Mutating a 78-residue minibinder against a DUF2125 domain-containing protein

Target sequence, from Paracoccus methylarcula: MPASPEMPFEPQSVKINVITLKAVGVDANVTGDLTIPQDAQQPVGIVEGDFTGINALLDKLVSMGLVPQDQLMGARMMLAMFAKPVEGNPDQLQTKLEFKEDGSIFANGQQVQ

Starting binder: DDAARDAAEQYRFALDVLRRLIDIAVRFLRNLGFSEDVVREFEDVLSGRHPDVDVEMQISRDDDTDTLTINPRLELRD

Modelled complex:
């Protein structure tokens, strides 16, 4: 099929094989397949994340007085808009973000932007 | 000359994608009601600017496509 012309690097897509984050008792693993359409200001595609320890961190921050206790339920509800608990493992949360061409963002099937 | 420029452009492109994801995460953290000091701390960690964060990233290019594969790893020592 076509020969590759010599050209400057101009990628149209990024595959996130895995982003690994370990901080403050949170372990996160993120994967994704994204494109940046010509003249688009936002990527388009899917990003999936698996997180352990976020709810435990929220509890710890409240017990240390760094987050007011009356904000804890609101924070958990906002977190639930972006992530679903894994059945049988309540400290594990998963999200699937879909970045649409029109700039909207869906988390686990619900529009969040 | 061209090899060095291509490597720099790959890195910049990967960082631009990651920065857009970080901006979304920072906005989410602000909506959770954390103080600006806490949000700034999280942003520094996520962006790899925190002095106690170890950052590694491997970048490879698929010769058959214009796809860049990245493997960022971030770990806060404290």
């Amino acid at each position: 099929m076509p020969a590759s012309p010599e050209m400057p690097f101009e990628p149209q897509s990024v595959k996130i094989n895995v982003i690994t984050l370990k901080a403050v008792g949170v372990d996160a693993n993120v994967t994704g397949d994204l494109t940046i359409p010509q003249d688009a200001q936002q990527p388009v595609g899917i990003v999936e994340g698996d997180f352990t320890g976020i709810n435990a961190l929220l509890d710890k921050l409240v017990s240390m007085g760094l987050v007011p206790q009356d904000q804890l339920m609101g924070a958990r509800m906002m977190l639930a808009m972006f992530a679903k608990p894994v059945e049988g493992n309540p400290d594990q949360l998963q999200t699937k973000l879909e970045f649409k061409e029109d700039g909207s963002i869906f988390a686990n099937g619900q529009q969040v932007q | 000359d061209d090899a060095a420029r291509d490597a720099a452009e790959q890195y910049r492109f990967a960082l631009d994608v990651l920065r857009r994801l970080i901006d979304i995460a920072v906005r989410f953290l602000r909506n959770l009601g954390f103080s600006e000091d806490v949000v700034r701390e999280f942003e520094d960690v996520l962006s790899g600017r925190h002095p106690d964060v170890d950052v590694e990233m491997q970048i490879s290019r698929d010769d058959d496509t214009d796809t860049l594969t990245i493997n960022p790893r971030l770990e806060l020592r404290d």

The site combines an exposed strand edge with a largely nonpolar surface. The binder's second strand pairs with the target's backbone from Gln12 to Lys22. The binder's first helix runs from target Phe9, past Val14, Ile36 and Phe99, to a helical patch around Met78. All structures and binding effects here are computed, and none is measured. Each variant is compared with the template, the best design up to that point.

R5M+D6M+L74N likely makes the binder neither tighter nor looser than the starting design. On the binder's helix, Met5 has no steady contact and Met6 leans on target Phe9. On its strand, Asn74 gives up packing against target Leu21 but keeps the backbone hydrogen bonds to Thr20 and Lys22. The template is unchanged.

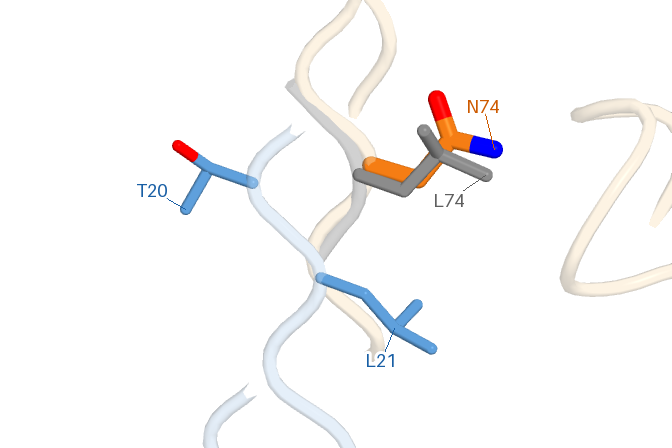
L74N beside target Thr20 and Leu21, with the old side chain gray, the new one orange and target residues blue, as in all close-ups. Each close-up shows one of several predicted models, with close polar atoms joined by dashes; the text follows the consensus of the predictions, so the two can differ.

D6R+D16R+D64R is predicted to bind better than the template. Binder Asp16 has no steady partner, whereas Arg16 forms a salt bridge with target Glu10. Arg6 and Arg64 hold no lasting contact, and the binder's Gln10 and Leu68 leave target Phe9. The salt bridge is a plausible cause, though three charge reversals could also act at longer range. All three are carried forward.

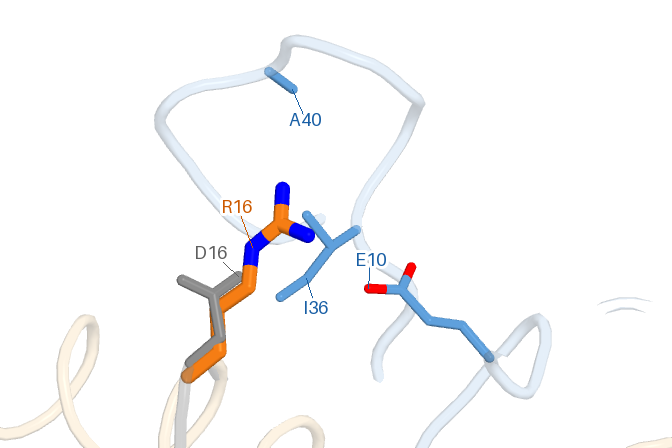
D16R with target Glu10, Ile36 and Ala40.

For F34L, the predicted affinity improves on the template. In the loop after the binder's helix, Phe34 rests on target Leu58, Leu61 and Val67, while Leu34 settles against Leu66 and Val67. A smaller, branched side chain may fit this nonpolar corner more comfortably. The mutation is kept.

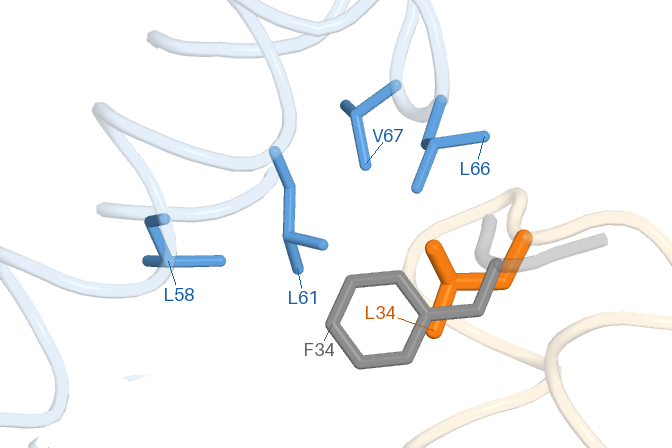
F34L among target Leu58, Leu61, Leu66 and Val67.

If T69N is introduced, binding is expected to stay about the same. Both threonine and asparagine at this strand position only graze target Lys15 and Asn17, so one small polar group replaces another with little apparent consequence. Thr69 stays.

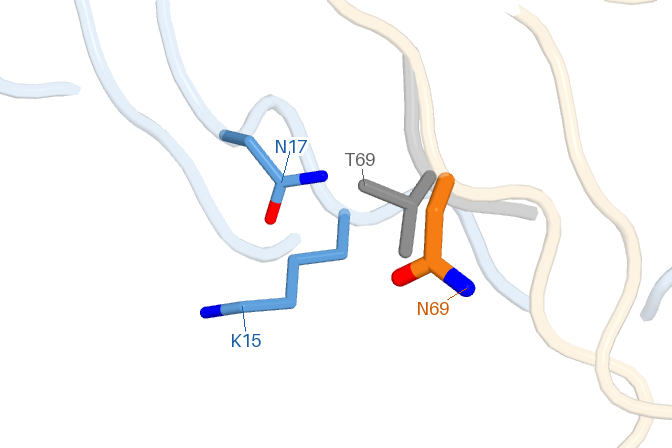
T69N near target Lys15 and Asn17.

F13W+L76I likely makes a far looser binder. Binder Phe13 packs on target Val14 and Ile36, while Trp13 keeps Ile36 but trades Val14 for Glu10 and Pro11. At the end of the binder's strand, Ile76 retains the leucine's contacts with target Lys22 and Ala23. The indole may be too bulky for its place, although the two mutations are not separated. Neither is kept.

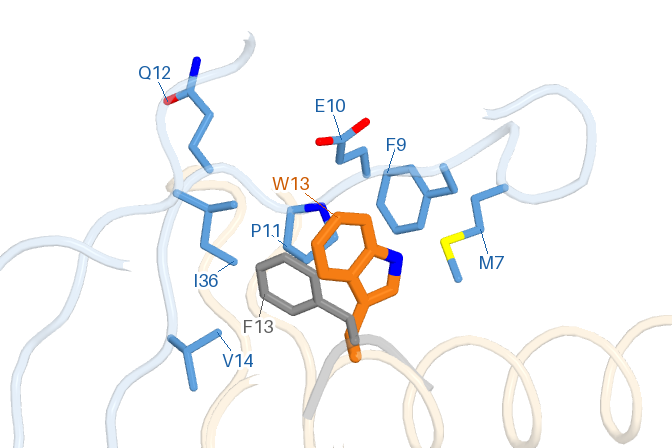
F13W with target Phe9, Glu10, Pro11, Val14, Ile36 and nearby residues.

L32A+L34A+I70Q ranks far below the template in predicted binding. The variant has no reliable docked arrangement, so only the old contacts can be read. Binder Leu32 covers target Ala75, Leu34 covers Leu66 and Val67, and Ile70 lies on Val14 and Ile16. Shortening both leucines and making the isoleucine polar probably strips hydrophobic support from two separate regions. The template stands.

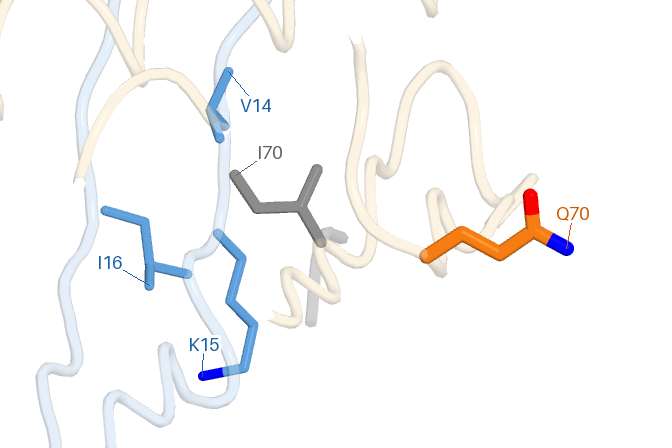
I70Q, laid onto the template's pose, with target Val14, Lys15 and Ile16.

The affinity computed for E9R is an improvement over the template. Binder Glu9 only brushes target Phe9, whereas the long Arg9 hydrogen bonds to target Gln12. The binder's Arg6 and Gln10 also engage Gln12, while some packing farther along the helix is lost. The gain may come from anchoring the start of the helix through these polar contacts. E9R joins the template.

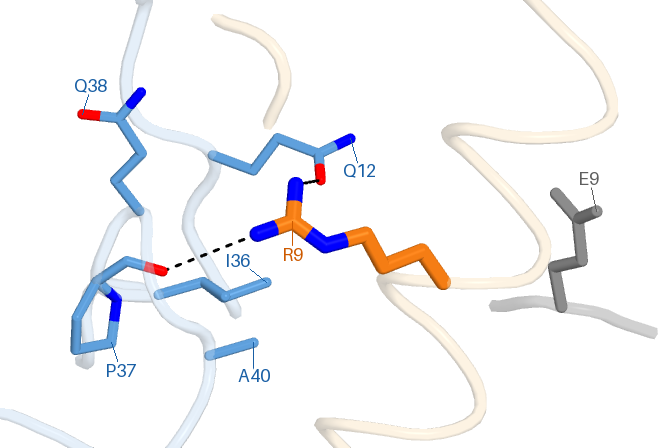
E9R, with the old binder laid onto the new pose, near target Gln12, Ile36, Pro37, Gln38 and Ala40.

With D66V+L68I+P72I in the binder, binding is expected to weaken sharply. No dependable pose emerges. In the template, all three positions pair with the target's strand, and the Asp66 side chain also hydrogen bonds to target Gln12. Valine cannot make that bond, which is one possible explanation among three simultaneous changes. The variant is dropped.

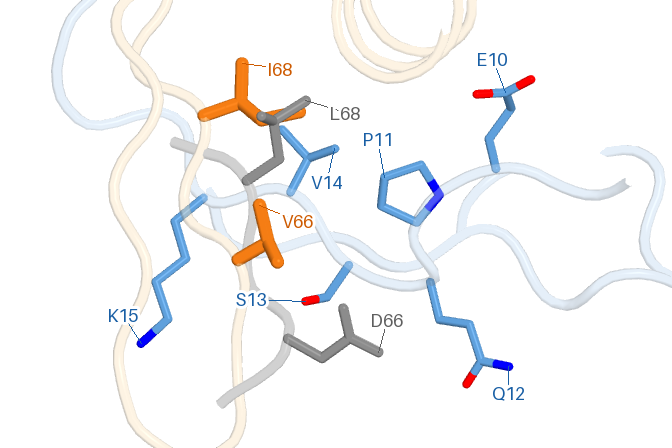
D66V and L68I along the target segment from Glu10 to Lys15.

R9N+I24K+G33M likely gives a much looser binder than the template. Again the model cannot place it with confidence. Binder Arg9 is the one bonded to target Gln12, Ile24 sits loosely by target Phe82, Leu97 and Ile105, and loop residue Gly33 skims target Leu66. Asparagine may be too short, lysine puts charge near nonpolar groups, and the loop may need glycine's flexibility. None is carried forward.

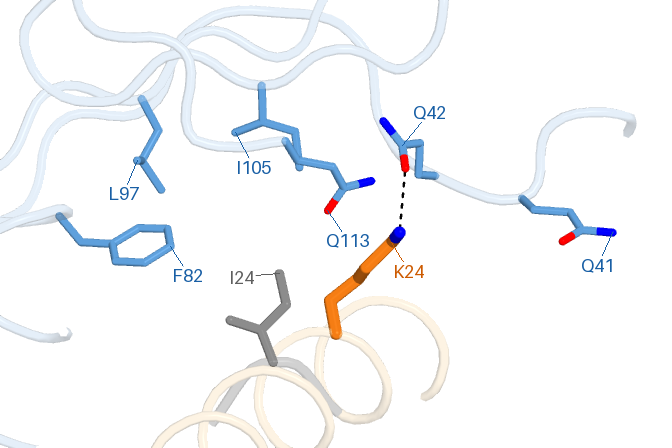
I24K with target Gln41, Gln42, Phe82, Leu97, Ile105 and Gln113.

A14G+T69N+P72I comes out ahead of the template in predicted binding. Binder Gly14 draws back from target Val14, which the binder's Leu68 and Ile70 now touch, and Asn69 hydrogen bonds to target Asn17. Proline has no backbone NH to donate, so Ile72 can add a bond to target Val18 while keeping the contacts with Ile19 and Thr20. Fuller strand pairing is an attractive explanation, since T69N alone was neutral on an earlier template, but P72I is not isolated. All three are kept.

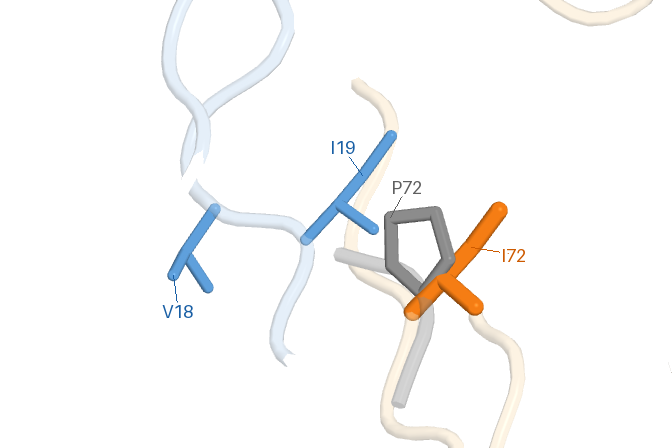
P72I beside target Val18 and Ile19.

For I24F+F28A+D66L, the prediction is a steep decline in affinity. Binder Phe24 adds target Leu97 and Val112 to the isoleucine's partners, but Ala28 loses the phenylalanine's hold on Met78 and Leu79. Leu66 exchanges the aspartate's bond to target Gln12 for packing on Pro11. The pose shifts, and the binder's Arg6 and Gln10 lose contacts with Gln12 too. Losses at both ends of the interface seem to outweigh the new packing, and the template stands.

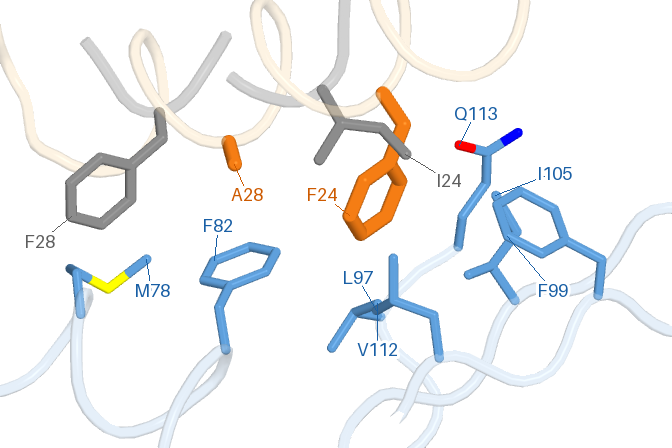
I24F and F28A with target Met78, Phe82, Leu97, Phe99, Ile105, Val112 and Gln113.

If T67V is made, predicted binding stays about level. Valine has the shape of the binder's Thr67 but lacks the hydroxyl that bonds to target Ser13. The neighboring bond from binder Asp66 to target Gln12 also disappears, so neither bond appears essential in itself. Thr67 stays.

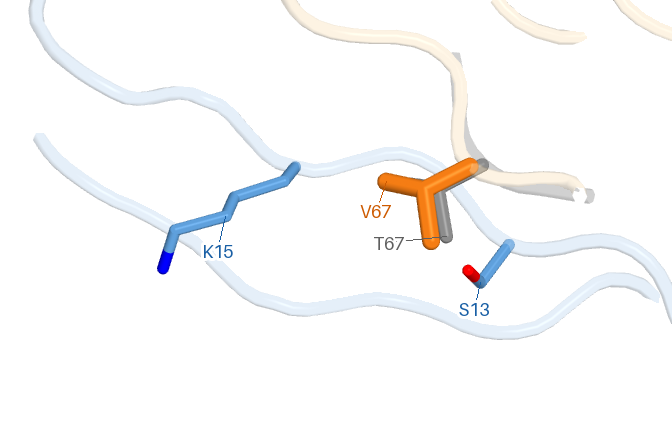
T67V near target Ser13 and Lys15.

L21M+I70A+I72S likely loosens binding greatly. Binder Met21 keeps target Val47 but loses Phe99, and Ala70 no longer reaches Val14. Ser72 still touches target Ile19, with a smaller, polar side chain, and contacts from the binder's Arg6 and Gln10 fall away. Positions 70 and 72 retain their backbone bonds, which suggests that pairing needs hydrophobic packing alongside it. The variant is set aside.

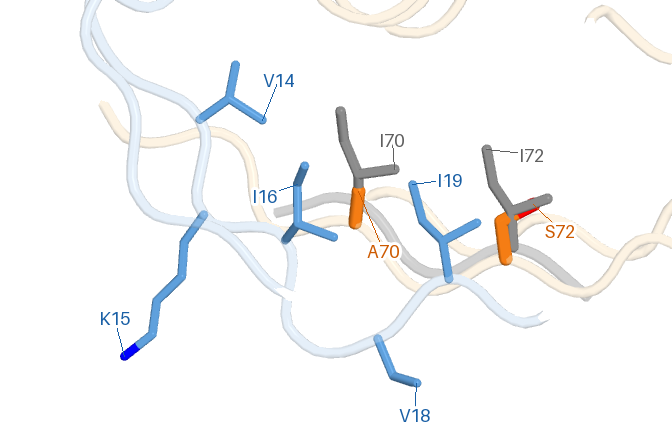
I70A and I72S with target Val14, Lys15, Ile16, Val18 and Ile19.

D66V+L74N is modelled as binding far worse than the template. Binder Val66 leaves target Gln12 for Pro11 and adds a backbone bond to Lys15, much as Leu66 did. Asn74 loses target Thr20 and Leu21, keeps Lys22 and touches Ala23. The pose shifts, again pulling binder Arg6 off Gln12, so the strand may be slipping along its partner. Neither mutation is kept.

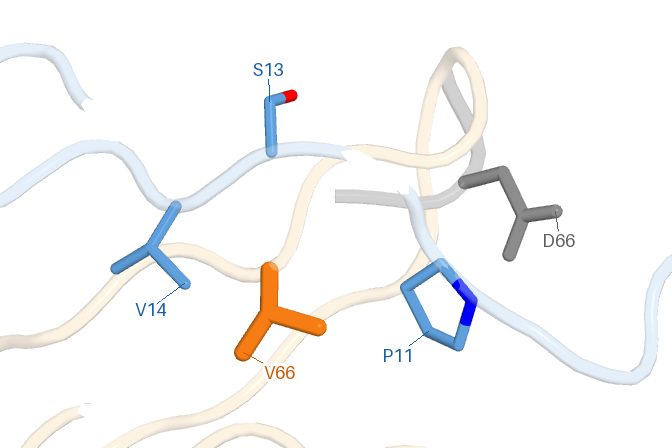
D66V, with the old binder laid onto the new pose, near target Pro11, Ser13 and Val14.

The predicted affinity of L74N shows no departure from the template. Binder Asn74 keeps the leucine's backbone bonds to target Thr20 and Lys22 and still touches Leu21. This points to D66V, alone or through the combination, as the source of the previous loss. Given the T67V result, Asp66 may matter more for setting the strand's position than for its one side-chain bond. Leu74 stays.

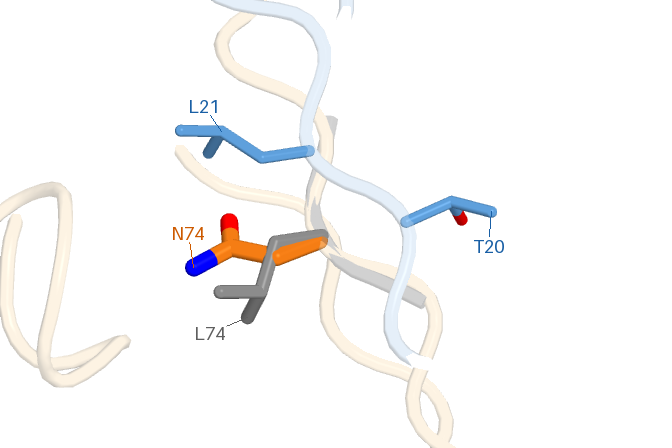
L74N beside target Thr20 and Leu21.

If N31F+L68I is introduced, binding is expected to remain much as it is. Near the end of the binder's helix, Phe31 extends the asparagine's contact with target Met78 to Gly74 and makes a backbone bond to Gln71. On the strand, Ile68 stays paired, but both it and Ile70 lose target Val14. A gain and a loss may cancel, or both may be small. The template is unchanged.

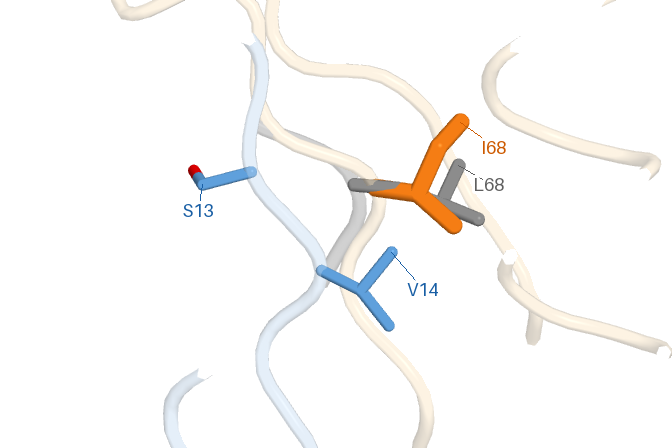
L68I with target Ser13 and Val14.

Q10A+N31F likely makes the binder tighter than the template. Binder Phe31 again covers target Gly74 and Met78, this time with Leu68 in place. Ala10 gives up the glutamine's contacts with target Gln12 and Ser13, while binder Arg9 gains a bond to the backbone of target Pro37 and Arg20 engages Gln42 and Phe99. Nonpolar cover on Met78 and a less crowded helix could both contribute. Both mutations are carried forward.

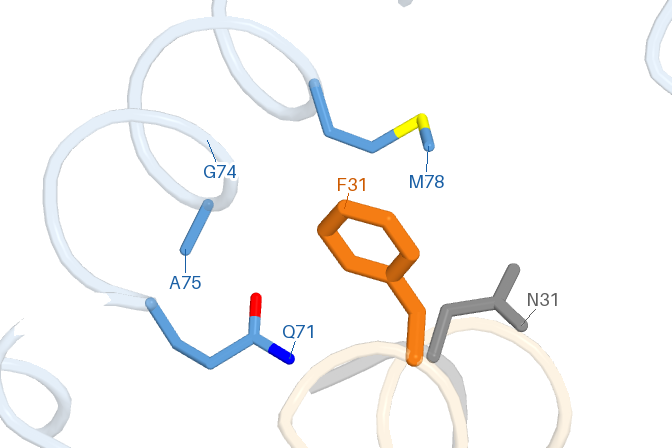
N31F with target Gln71, Gly74, Ala75 and Met78.

F31L is level with the template in predicted binding. Binder Leu31 loses target Gly74 but still packs on Met78, so an aromatic ring seems unnecessary here. Phe31 stays.

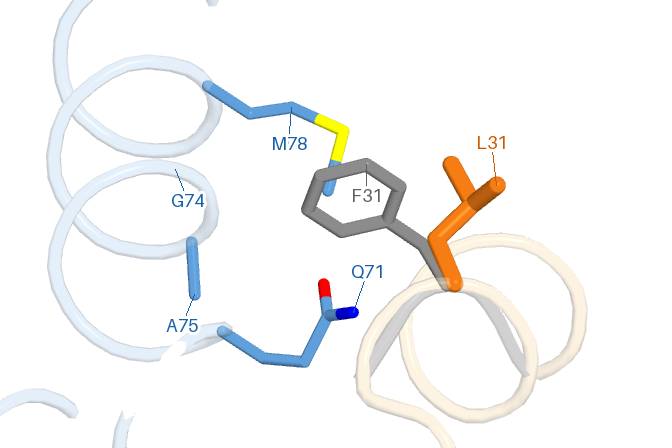
F31L with target Gln71, Gly74, Ala75 and Met78.

The best design carries D6R+E9R+Q10A+A14G+D16R+N31F+F34L+D64R+T69N+P72I. It is predicted to bind far better than the starting design, with a confidently modelled interface.

Final binder: DDAARRAARAYRFGLRVLRRLIDIAVRFLRFLGLSEDVVREFEDVLSGRHPDVDVEMQISRDDRTDTLNINIRLELRD

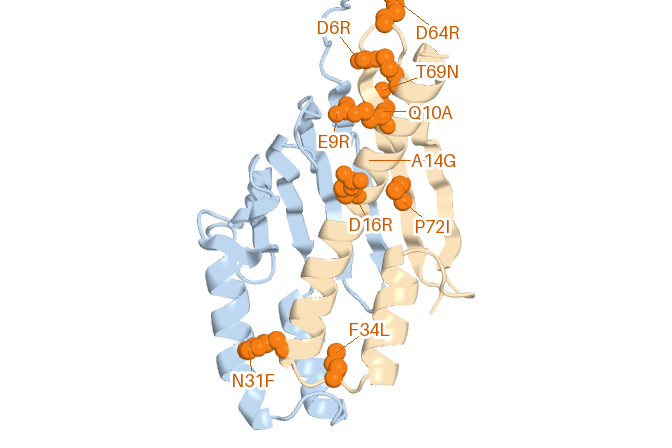
The final complex, with the target pale blue, the binder pale orange and side chains that differ from the start as orange spheres.

The predictions favor a binder that pairs with the target's strand from Ser13 to Lys22 and backs that pairing with nonpolar side chains. Binder Leu68, Ile70 and Ile72 cover target Val14, Ile16 and Ile19, and position 72 offers a backbone NH to Val18. Asp66 belongs beside target Gln12, while binder positions 67 and 74 tolerate valine and asparagine respectively.

On the helix, the predictions favor arginines at binder positions 6, 9 and 16, which in the final model bond around target Glu10, Gln12, Pro37 and Gln41. The hydrophobic face has Phe13 on target Ile36, Leu21 on Val47 and Phe99, Ile24 on Ile105, and Phe28 on Met78 and Leu79. It continues with phenylalanine or leucine at 31, Leu32 on target Ala75, and Leu34 on target Leu66 and Val67.

The changes to avoid are a hydrophobic residue at binder position 66, tryptophan at 13, lysine at 24, and small or polar replacements at 28, 32, 34, 70 and 72. Each of these warnings comes from variants with several mutations, so the predicted losses are clearer than any one residue's share in them.